# Shaping an antibody Fv against an archaeal protein

A single tryptophan stands out at this site, set on a helix in a surface rich in methionine. The target is a formylmethanofuran dehydrogenase subunit E domain-containing protein from Methanosarcinaceae, and the binder is an antibody Fv.

Target: MVTEISLNTICGHTTKVIATKEGKNTRIHIDTTCEKLKKWGTDFDMEMKDLMGGSETVLAQKTDKAPLTPTCFVPTTVMNACWLENGMISKNLAREMGKMEIIFDKLE

Starting design: VH: QVQLVQSGAEVKKPGASVKVSCKAFGYTFTRDQIHWVRQAPGQGLEWVGWISTNNGKTNYAQKFQGRVTMTRDTSISTAYMELSRLRSDDTAVYYCARFVGLVQDLDIWGQGTMVTVSS VL: DIQMTQSPSSVSASVGDRVTIACRASESIDSPFNWYQQRPGKAPQLLIYATFFLDSGVPSRFSGSGSGTDFTLTINSLQPEDFATYYCQQSDDSTVTFGGGTKLEIK

Co-folded model of the target and the binder:
Amino acid sequence: MVTEISLNTICGHTTKVIATKEGKNTRIHIDTTCEKLKKWGTDFDMEMKDLMGGSETVLAQKTDKAPLTPTCFVPTTVMNACWLENGMISKNLAREMGKMEIIFDKLE
Amino acid sequence: QVQLVQSGAEVKKPGASVKVSCKAFGYTFTRDQIHWVRQAPGQGLEWVGWISTNNGKTNYAQKFQGRVTMTRDTSISTAYMELSRLRSDDTAVYYCARFVGLVQDLDIWGQGTMVTVSS
Amino acid sequence: DIQMTQSPSSVSASVGDRVTIACRASESIDSPFNWYQQRPGKAPQLLIYATFFLDSGVPSRFSGSGSGTDFTLTINSLQPEDFATYYCQQSDDSTVTFGGGTKLEIK
């Protein structure tokens, strides 16, 4: 069982987040061309406490050690992949919608 | 304000059909599921099924297969549940509820529609 | 299909008491586990989602816990408005299953 999410953002890098449920933990692998993400770490586990959010999550700890650009979607994408892999987000609705996106409605 | 408003109470004879409506207000109706849950007097909650407001796909509890039909009309943001071949043990309050998929919960409920089946 | 056994079916308690309500699933739950409060004559309302999280506006005296087959709802220091019926719920992304309910009555 696996969840794969590709990012299509304006940063110009290719990034795919792969989440695999392994018992109580979720293994994360990030396939990316971004060097900041490689330093941030592309292979790690998410525990159930990490899915709850907050400043003590593994994601927050990794970001403290190796900052990402503040607008980087990867930490949020990892969380969504974990929530999908753990059944917290409806996979049926996710398949039906196909994507999440930020829409730039007005820029002046 | 986000809400679901249901049609009024119905009294039916055994063997008849009933169609309950559920109109959505205050949100985009085409991106979720509407679930139907019933509750017989003094009893617990019983899941009947859902309809996708996006594409009209349905899924019914096995107990209701062949007797329930769920539809929606996106032009008026309304879901419907029709239950046929009514019998006395179908007497219940029928609720509609929104399921948006984030934690697979029913976050907004209609006020309920009492359906009474008696001879 | 997963069966949910909710216990007790009813409980009498006084304002200020601590009450614990349990749900047991027939097989291990890997999906979100949710709790609803239903006051007499009203529709159910979401109370706790994903086992632990309080819905918006829910007082901190409510808490949820559990994993696998065993889940609990705890109400610390009961208030008059807490006398209601409580339901657990799970979804396997296809179907929804409720527990049988626990009616909390004033002693």
């Amino acid at each position: 069982m696996v969840t794969e999410i590709s990012l299509n953002t304006i940063c110009g890098h290719t990034t795919k987040v792969i989440a695999t449920k392994e018992g109580k933990n979720t293994r994360i692998h990030i396939d990316t061309t971004c060097e900041k993400l490689k330093k941030w770490g592309t292979d790690f586990d998410m525990e159930m406490k990490d899915l709850m959010g907050g400043s003590e999550t593994v994601l927050a700890q990794k970001t403290d050690k190796a900052p990402l650009t503040p607008t980087c979607f990867v930490p949020t994408t990892v969380m969504n992949a974990c929530w999908l892999e753990n059944g917290m987000i409806s996979k049926n609705l996710a398949r039906e919608m196909g994507k999440m996106e930020i829409i730039f409605d007005k820029l002046e | 304000q986000v809400q679901l408003v249901q049609s009024g109470a119905e009294v039916k004879k055994p063997g008849a059909s009933v169609k309950v409506s559920c109109k959505a207000f205050g949100y985009t109706f085409t991106r979720d599921q509407i679930h139907w849950v019933r509750q017989a007097p003094g009893q617990g909650l019983e899941w009947v099924g859902w309809i996708s407001t996006n594409n009209g796909k349905t899924n019914y509890a096995q107990k209701f297969q062949g007797r329930v039909t769920m539809t929606r009309d996106t032009s008026i943001s309304t879901a419907y549940m029709e239950l046929s071949r009514l019998r006395s043990d179908d007497t219940a309050v029928y609720y509609c509820a929104r399921f948006v998929g984030l934690v697979q919960d029913l976050d907004i409920w209609g006020q309920g529609t009492m359906v009474t089946v008696s001879s | 299909d997963i069966q949910m056994t909710q216990s007790p079916s009813s409980v009498s308690a006084s304002v200020g008491d601590r009450v614990t309500i349990a749900c047991r699933a027939s097989e291990s739950i890997d999906s979100p586990f949710n709790w609803y409060q239903q006051r007499p004559g009203k529709a159910p309302q979401l109370l706790i989602y994903a086992t632990f999280f309080l819905d918006s506006g829910v007082p901190s005296r409510f808490s949820g816990s559990g994993s696998g087959t065993d889940f609990t709802l705890t109400i610390n220091s009961l208030q008059p408005e807490d006398f209601a019926t409580y339901y657990c719920q799970q979804s396997d992304d296809s179907t929804v299953t409720f527990g049988g309910g626990t009616k909390l009555e004033i002693k």

All structures and binding effects here are model predictions, not experimental findings. Numbering is sequential along each chain and follows no antibody scheme. Binder residues carry VH or VL, and unprefixed residues belong to the target. Each round makes replacements in the current lead and is judged against it.

## The VL loops CDR-L1 and CDR-L2

Round 1 makes VL S31T in CDR-L1. The starting design has no reliable pose, so the serine's contacts are unknown. The variant ranks about the same and is not kept. Threonine, larger by a methyl group, only grazes G87.

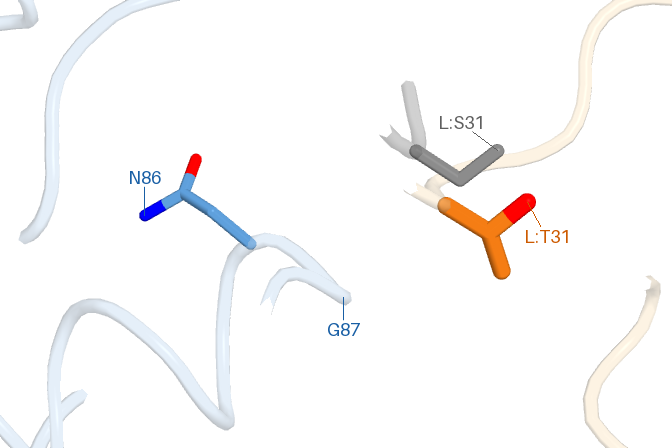
VL S31T near N86 and G87, with the old side chain gray, the new one orange and target residues blue. The close-ups each come from a single predicted structure, whose polar contacts are dashed; only those that persist from model to model count as bonds in the text.

Round 2 tries VL F52W in CDR-L2, where the phenylalanine likewise has no assignable partners. The replacement is computed to be neutral, and the starting design stays. With the larger ring, the Fv still cannot be placed reliably.

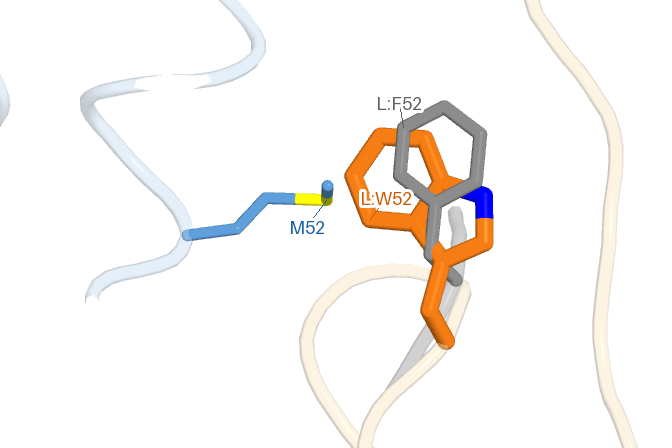
VL F52W with target M52.

## CDR-H3 and the neighboring VL loops

Round 3 introduces VH G101R at a CDR-H3 glycine whose contacts are also undefined. This design ranks far better and becomes the current lead. The arginine lies against L93 and forms a salt bridge with E96. Its long stem and positive tip suit a helix presenting a leucine beside a glutamate, and probably help anchor the Fv.

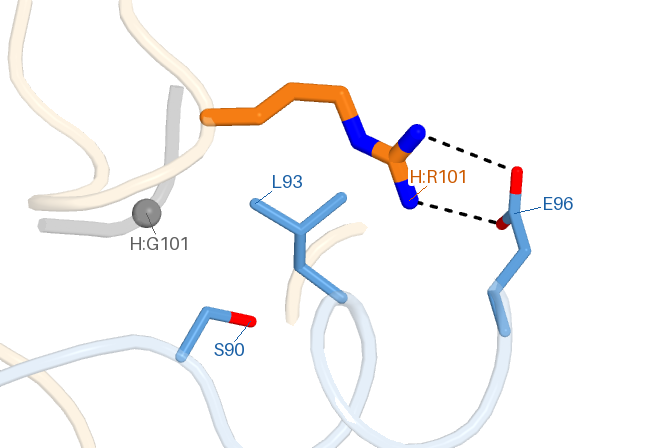
VH G101R with target S90, L93 and E96.

In round 4, VL S31D replaces a serine that just brushes G87. The ranking hardly moves, so the serine stays. Aspartate is equally peripheral. Elsewhere, VH Q104 gains a hydrogen bond to S90 and VL D93 no longer sits near the like-charged E96, without evident benefit.

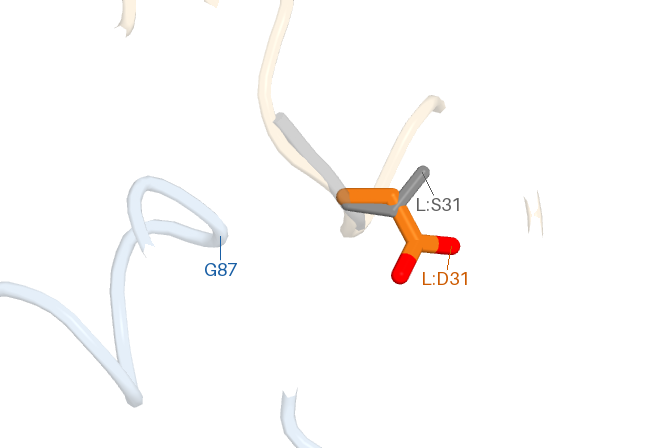
VL S31D beside target G87.

Round 5 makes VL F53M in CDR-L2, where the phenylalanine rests against M52, W83 and M88. The variant outperforms the current lead in silico and takes its place. Of those partners, methionine keeps only W83. Fewer contacts do not explain a gain, though a flexible chain may fit this hydrophobic patch more easily than a rigid ring.

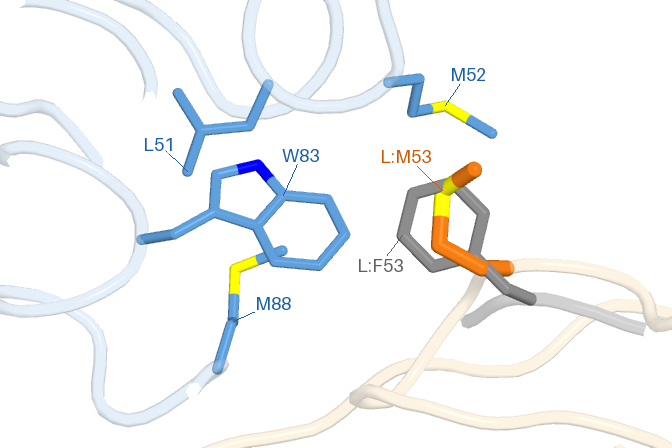
VL F53M among target L51, M52, W83 and M88.

Round 6, VH R101F, exchanges the arginine that touches L93 and pairs with E96. The result is expected to be a weaker binder and is dropped. Phenylalanine merely skims S90 and L93. VL D93 gains hydrogen bonds to S90 and N92, but these apparently cannot offset the lost salt bridge and packing.

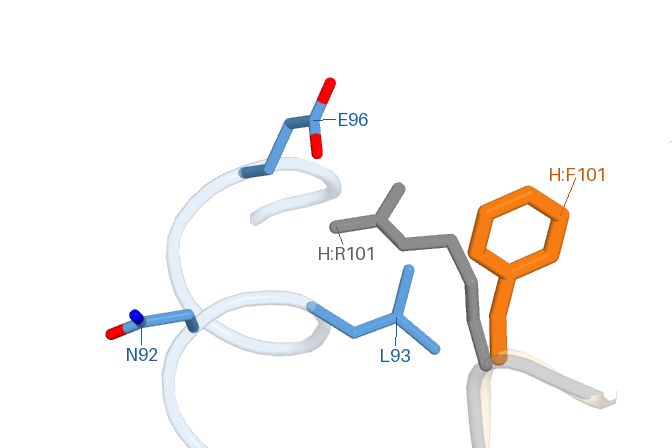
VH R101F with target N92, L93 and E96.

Round 7 applies VH Q104D to a CDR-H3 glutamine that leans on S90. It is computed to make little difference and is not adopted. The shorter aspartate scarcely reaches S90, suggesting that this packing contributes little.

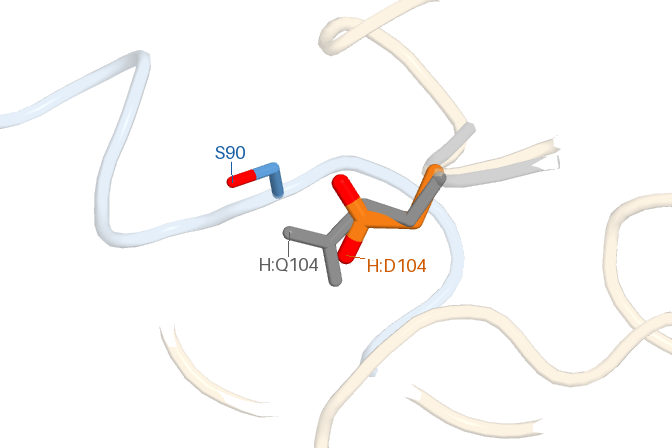
VH Q104D beside target S90.

In round 8, VH L102D replaces a CDR-H3 leucine that packs against I89 and L93 and shares a backbone-to-backbone hydrogen bond with S90. The design ranks worse, and leucine stays. The backbone bond survives and VH Q104 gains a hydrogen bond to S90, but both hydrophobic contacts vanish. A short, charged side chain is probably a poor cover for these nonpolar residues.

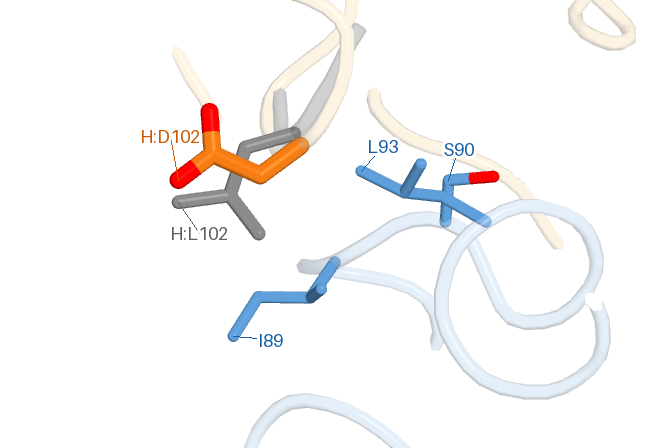
VH L102D with target I89, S90 and L93.

## The VL surface over M88

Round 9 makes VL P32W, at a CDR-L1 proline seated on M88 and I89. The replacement is computed to be strongly unfavorable and is discarded. Tryptophan spreads across G87 through S90 and hydrogen-bonds to the G87 backbone, while VL D93 gains bonds to S90 and N92. However, VH Q104 loses its packing on S90, VL A50 leaves M88, and the salt bridge from VL D30 to K91 breaks. The bulky ring seems to win its contacts by displacing others.

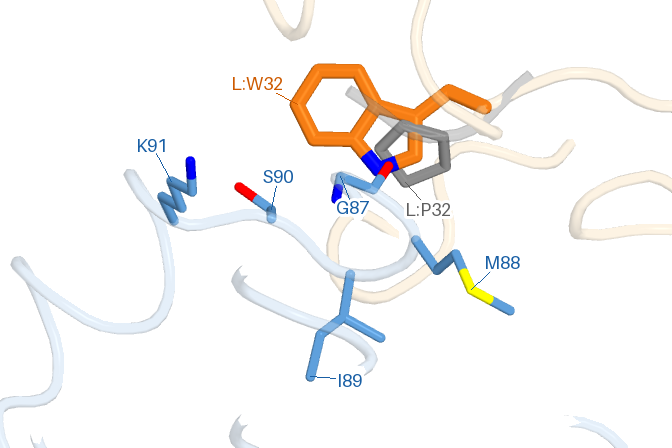
VL P32W along target G87, M88, I89, S90 and K91.

Round 10 tries VL A50I in CDR-L2, where alanine meets W83 and M88. It ranks far worse, so alanine remains. Isoleucine touches the same pair, but VL F52 loses L51 and VL M53 loses W83. The likely cause is a space too tight for a branched side chain.

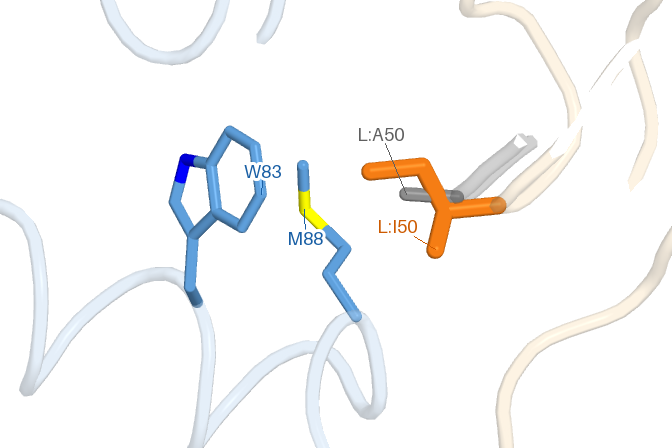
VL A50I against target W83 and M88.

## Around K91, N92 and the M48 helix

Round 11 combines VL S31H + VL D92S. The serine lightly touches G87, and the CDR-L3 aspartate makes a backbone hydrogen bond to N92. The pair ranks level with the current lead and is not kept. Histidine stays marginal at G87, and the new serine has no lasting contact, so the N92 bond looks dispensable here.

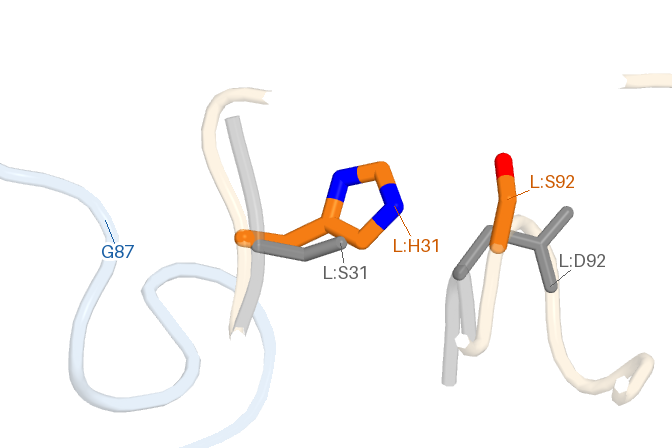
VL S31H + VL D92S with target G87.

Round 12 pairs VL D30P + VL F52I. The CDR-L1 aspartate forms a salt bridge with K91, and the phenylalanine covers M48, L51, M52 and M88. Predicted binding is essentially unchanged, and the current lead stands. Proline only brushes G87 and K91, while isoleucine retains the ring's partners. Either both changes matter little, or their effects cancel.

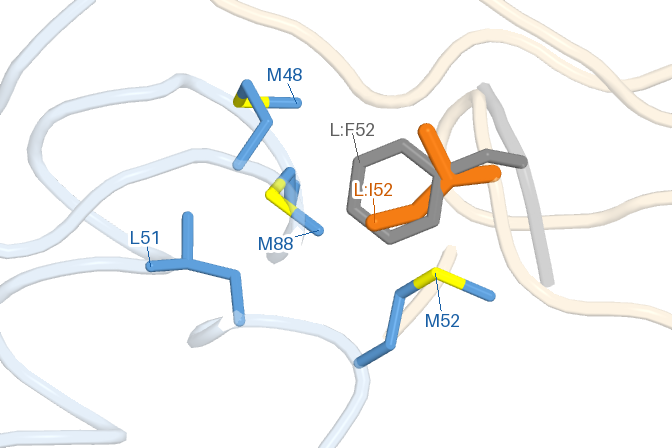
VL F52I among target M48, L51, M52 and M88.

## CDR-H3 and CDR-L3 along S90 to E96

Round 13 makes VH R101Y, again replacing the arginine that engages L93 and E96. The variant underperforms in silico and is set aside. Tyrosine preserves the L93 packing but cannot form the salt bridge, which points to charge as arginine's advantage.

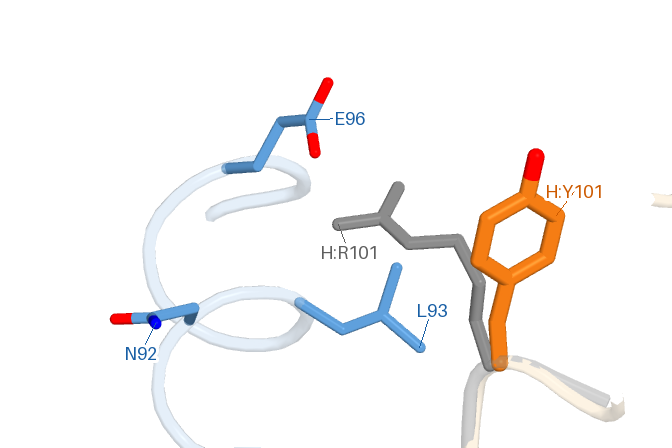
VH R101Y with target N92, L93 and E96.

In round 14, VH Q104R + VL D92I changes the glutamine resting on S90 and the aspartate bonded to N92. This design is expected to be a much weaker binder and is dropped. Arginine still meets S90, and isoleucine finds no steady partner. Round 11 loses the same N92 bond harmlessly, so the contacts do not explain the drop, and neither replacement can be singled out.

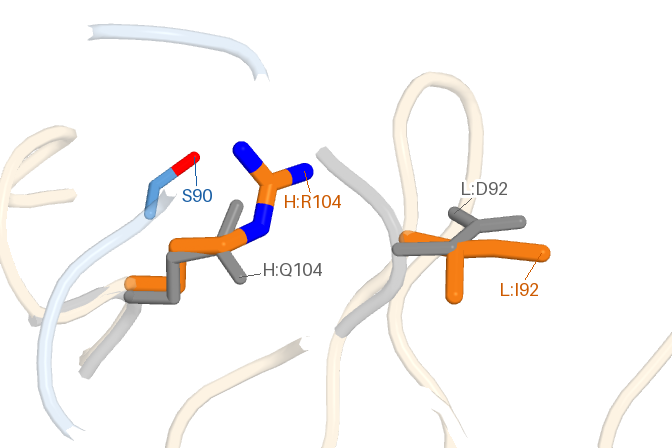
VH Q104R + VL D92I with target S90.

Round 15 tests VH R101S + VH L102F. The arginine contacts L93 and E96, and the leucine contacts I89, L93 and the S90 backbone. The combination ranks worse and is not kept. Serine still touches L93, phenylalanine preserves the leucine's contacts, and VL D93 gains hydrogen bonds to S90 and N92. The missing E96 salt bridge is a plausible cause, although the ring's effect is not isolated.

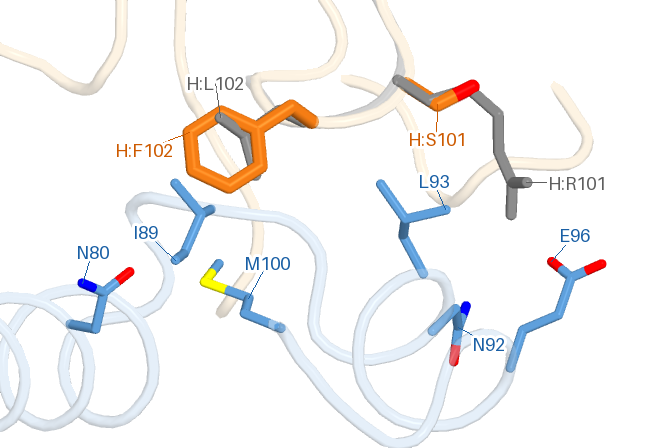
VH R101S + VH L102F with target N80, I89, N92, L93, E96 and M100.

## CDR-L2 and the methionine-rich patch

Round 16 brings VL A50Y + VL D93H. The alanine sits on W83 and M88, while the CDR-L3 aspartate lies against N92, near the negative E96. The pair underperforms by a wide margin in silico and is discarded. No dependable pose remains to inspect. Crowding by tyrosine would agree with round 10, but histidine may also contribute.

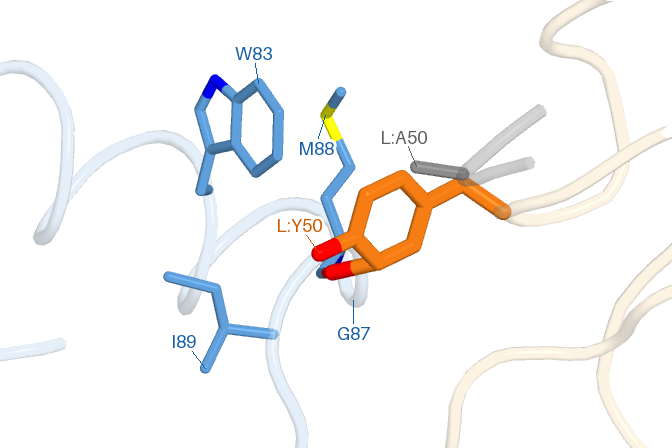
VL A50Y with target W83, G87, M88 and I89.

Round 17 makes VL F52W + VL M53Y. The phenylalanine contacts M48, L51, M52 and M88, and the methionine contacts W83. Together the replacements are computed to be unfavorable, and neither is retained. Tryptophan keeps the same partners, while tyrosine touches M52, W83 and M88 and hydrogen-bonds to the M52 backbone. As in round 5, the aromatic option makes more contacts yet ranks lower, perhaps because large rings fit awkwardly here.

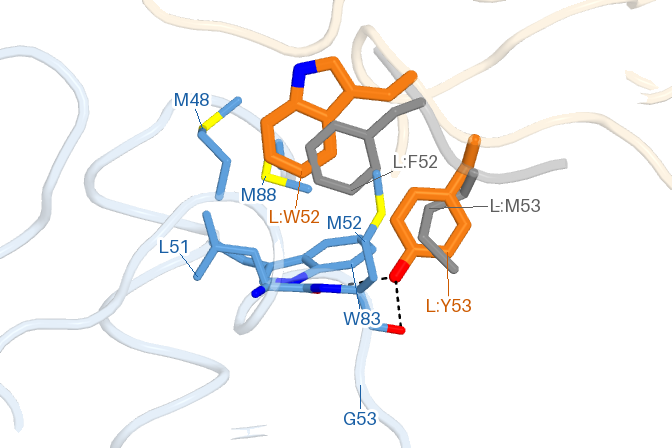
VL F52W + VL M53Y with target M48, L51, M52, G53, W83 and M88.

Round 18 joins VL S31D + VL F52I, at the serine grazing G87 and the phenylalanine over M48, L51, M52 and M88. The design ranks better and becomes the current lead. Both positions keep their partners, and VH Q104 gains a hydrogen bond to S90. That bond also appears without benefit in round 4, so the contacts leave the gain unexplained. Each replacement appears earlier in a neutral round on a different background, and the credit belongs to the pair.

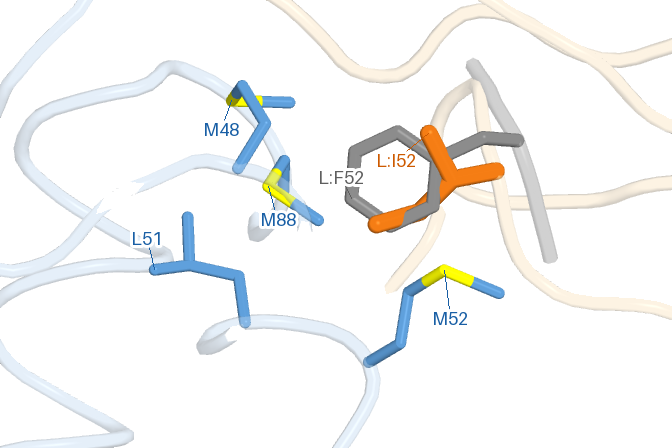
VL F52I against target M48, L51, M52 and M88.

## The whole interface

The best design carries VH G101R + VL S31D + VL F52I + VL F53M. It ranks far better than the start and has a confidently predicted interface.

Final design: VH: QVQLVQSGAEVKKPGASVKVSCKAFGYTFTRDQIHWVRQAPGQGLEWVGWISTNNGKTNYAQKFQGRVTMTRDTSISTAYMELSRLRSDDTAVYYCARFVRLVQDLDIWGQGTMVTVSS VL: DIQMTQSPSSVSASVGDRVTIACRASESIDDPFNWYQQRPGKAPQLLIYATIMLDSGVPSRFSGSGSGTDFTLTINSLQPEDFATYYCQQSDDSTVTFGGGTKLEIK

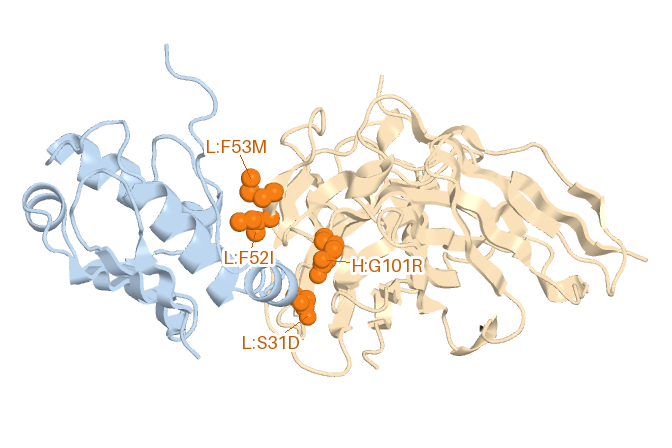
The final complex, with the target pale blue, the binder pale orange and side chains that differ from the start as orange spheres.

In CDR-H3, the predictions favor arginine at VH 101, lying on L93 and pairing with E96, and a hydrophobic residue such as leucine at VH 102 over I89 and L93. Across the tryptophan and methionine patch, they favor modest side chains: proline at VL 32, a small alanine at VL 50, and flexible methionine at VL 53, with framework VL Y49 also meeting W83. VL 52 suits a nonpolar residue, with isoleucine favored in combination with VL D31.

The polar contacts from VL D30 to K91, VL D92 to N92 and VH Q104 to S90 appear more tolerant, although VH Q104R + VL D92I is strongly disfavored. Above all, the predictions argue against removing the positive charge at VH 101, putting an acid at VH 102, adding bulk at VL 32 or VL 50, and pairing large aromatic rings at VL 52 and VL 53.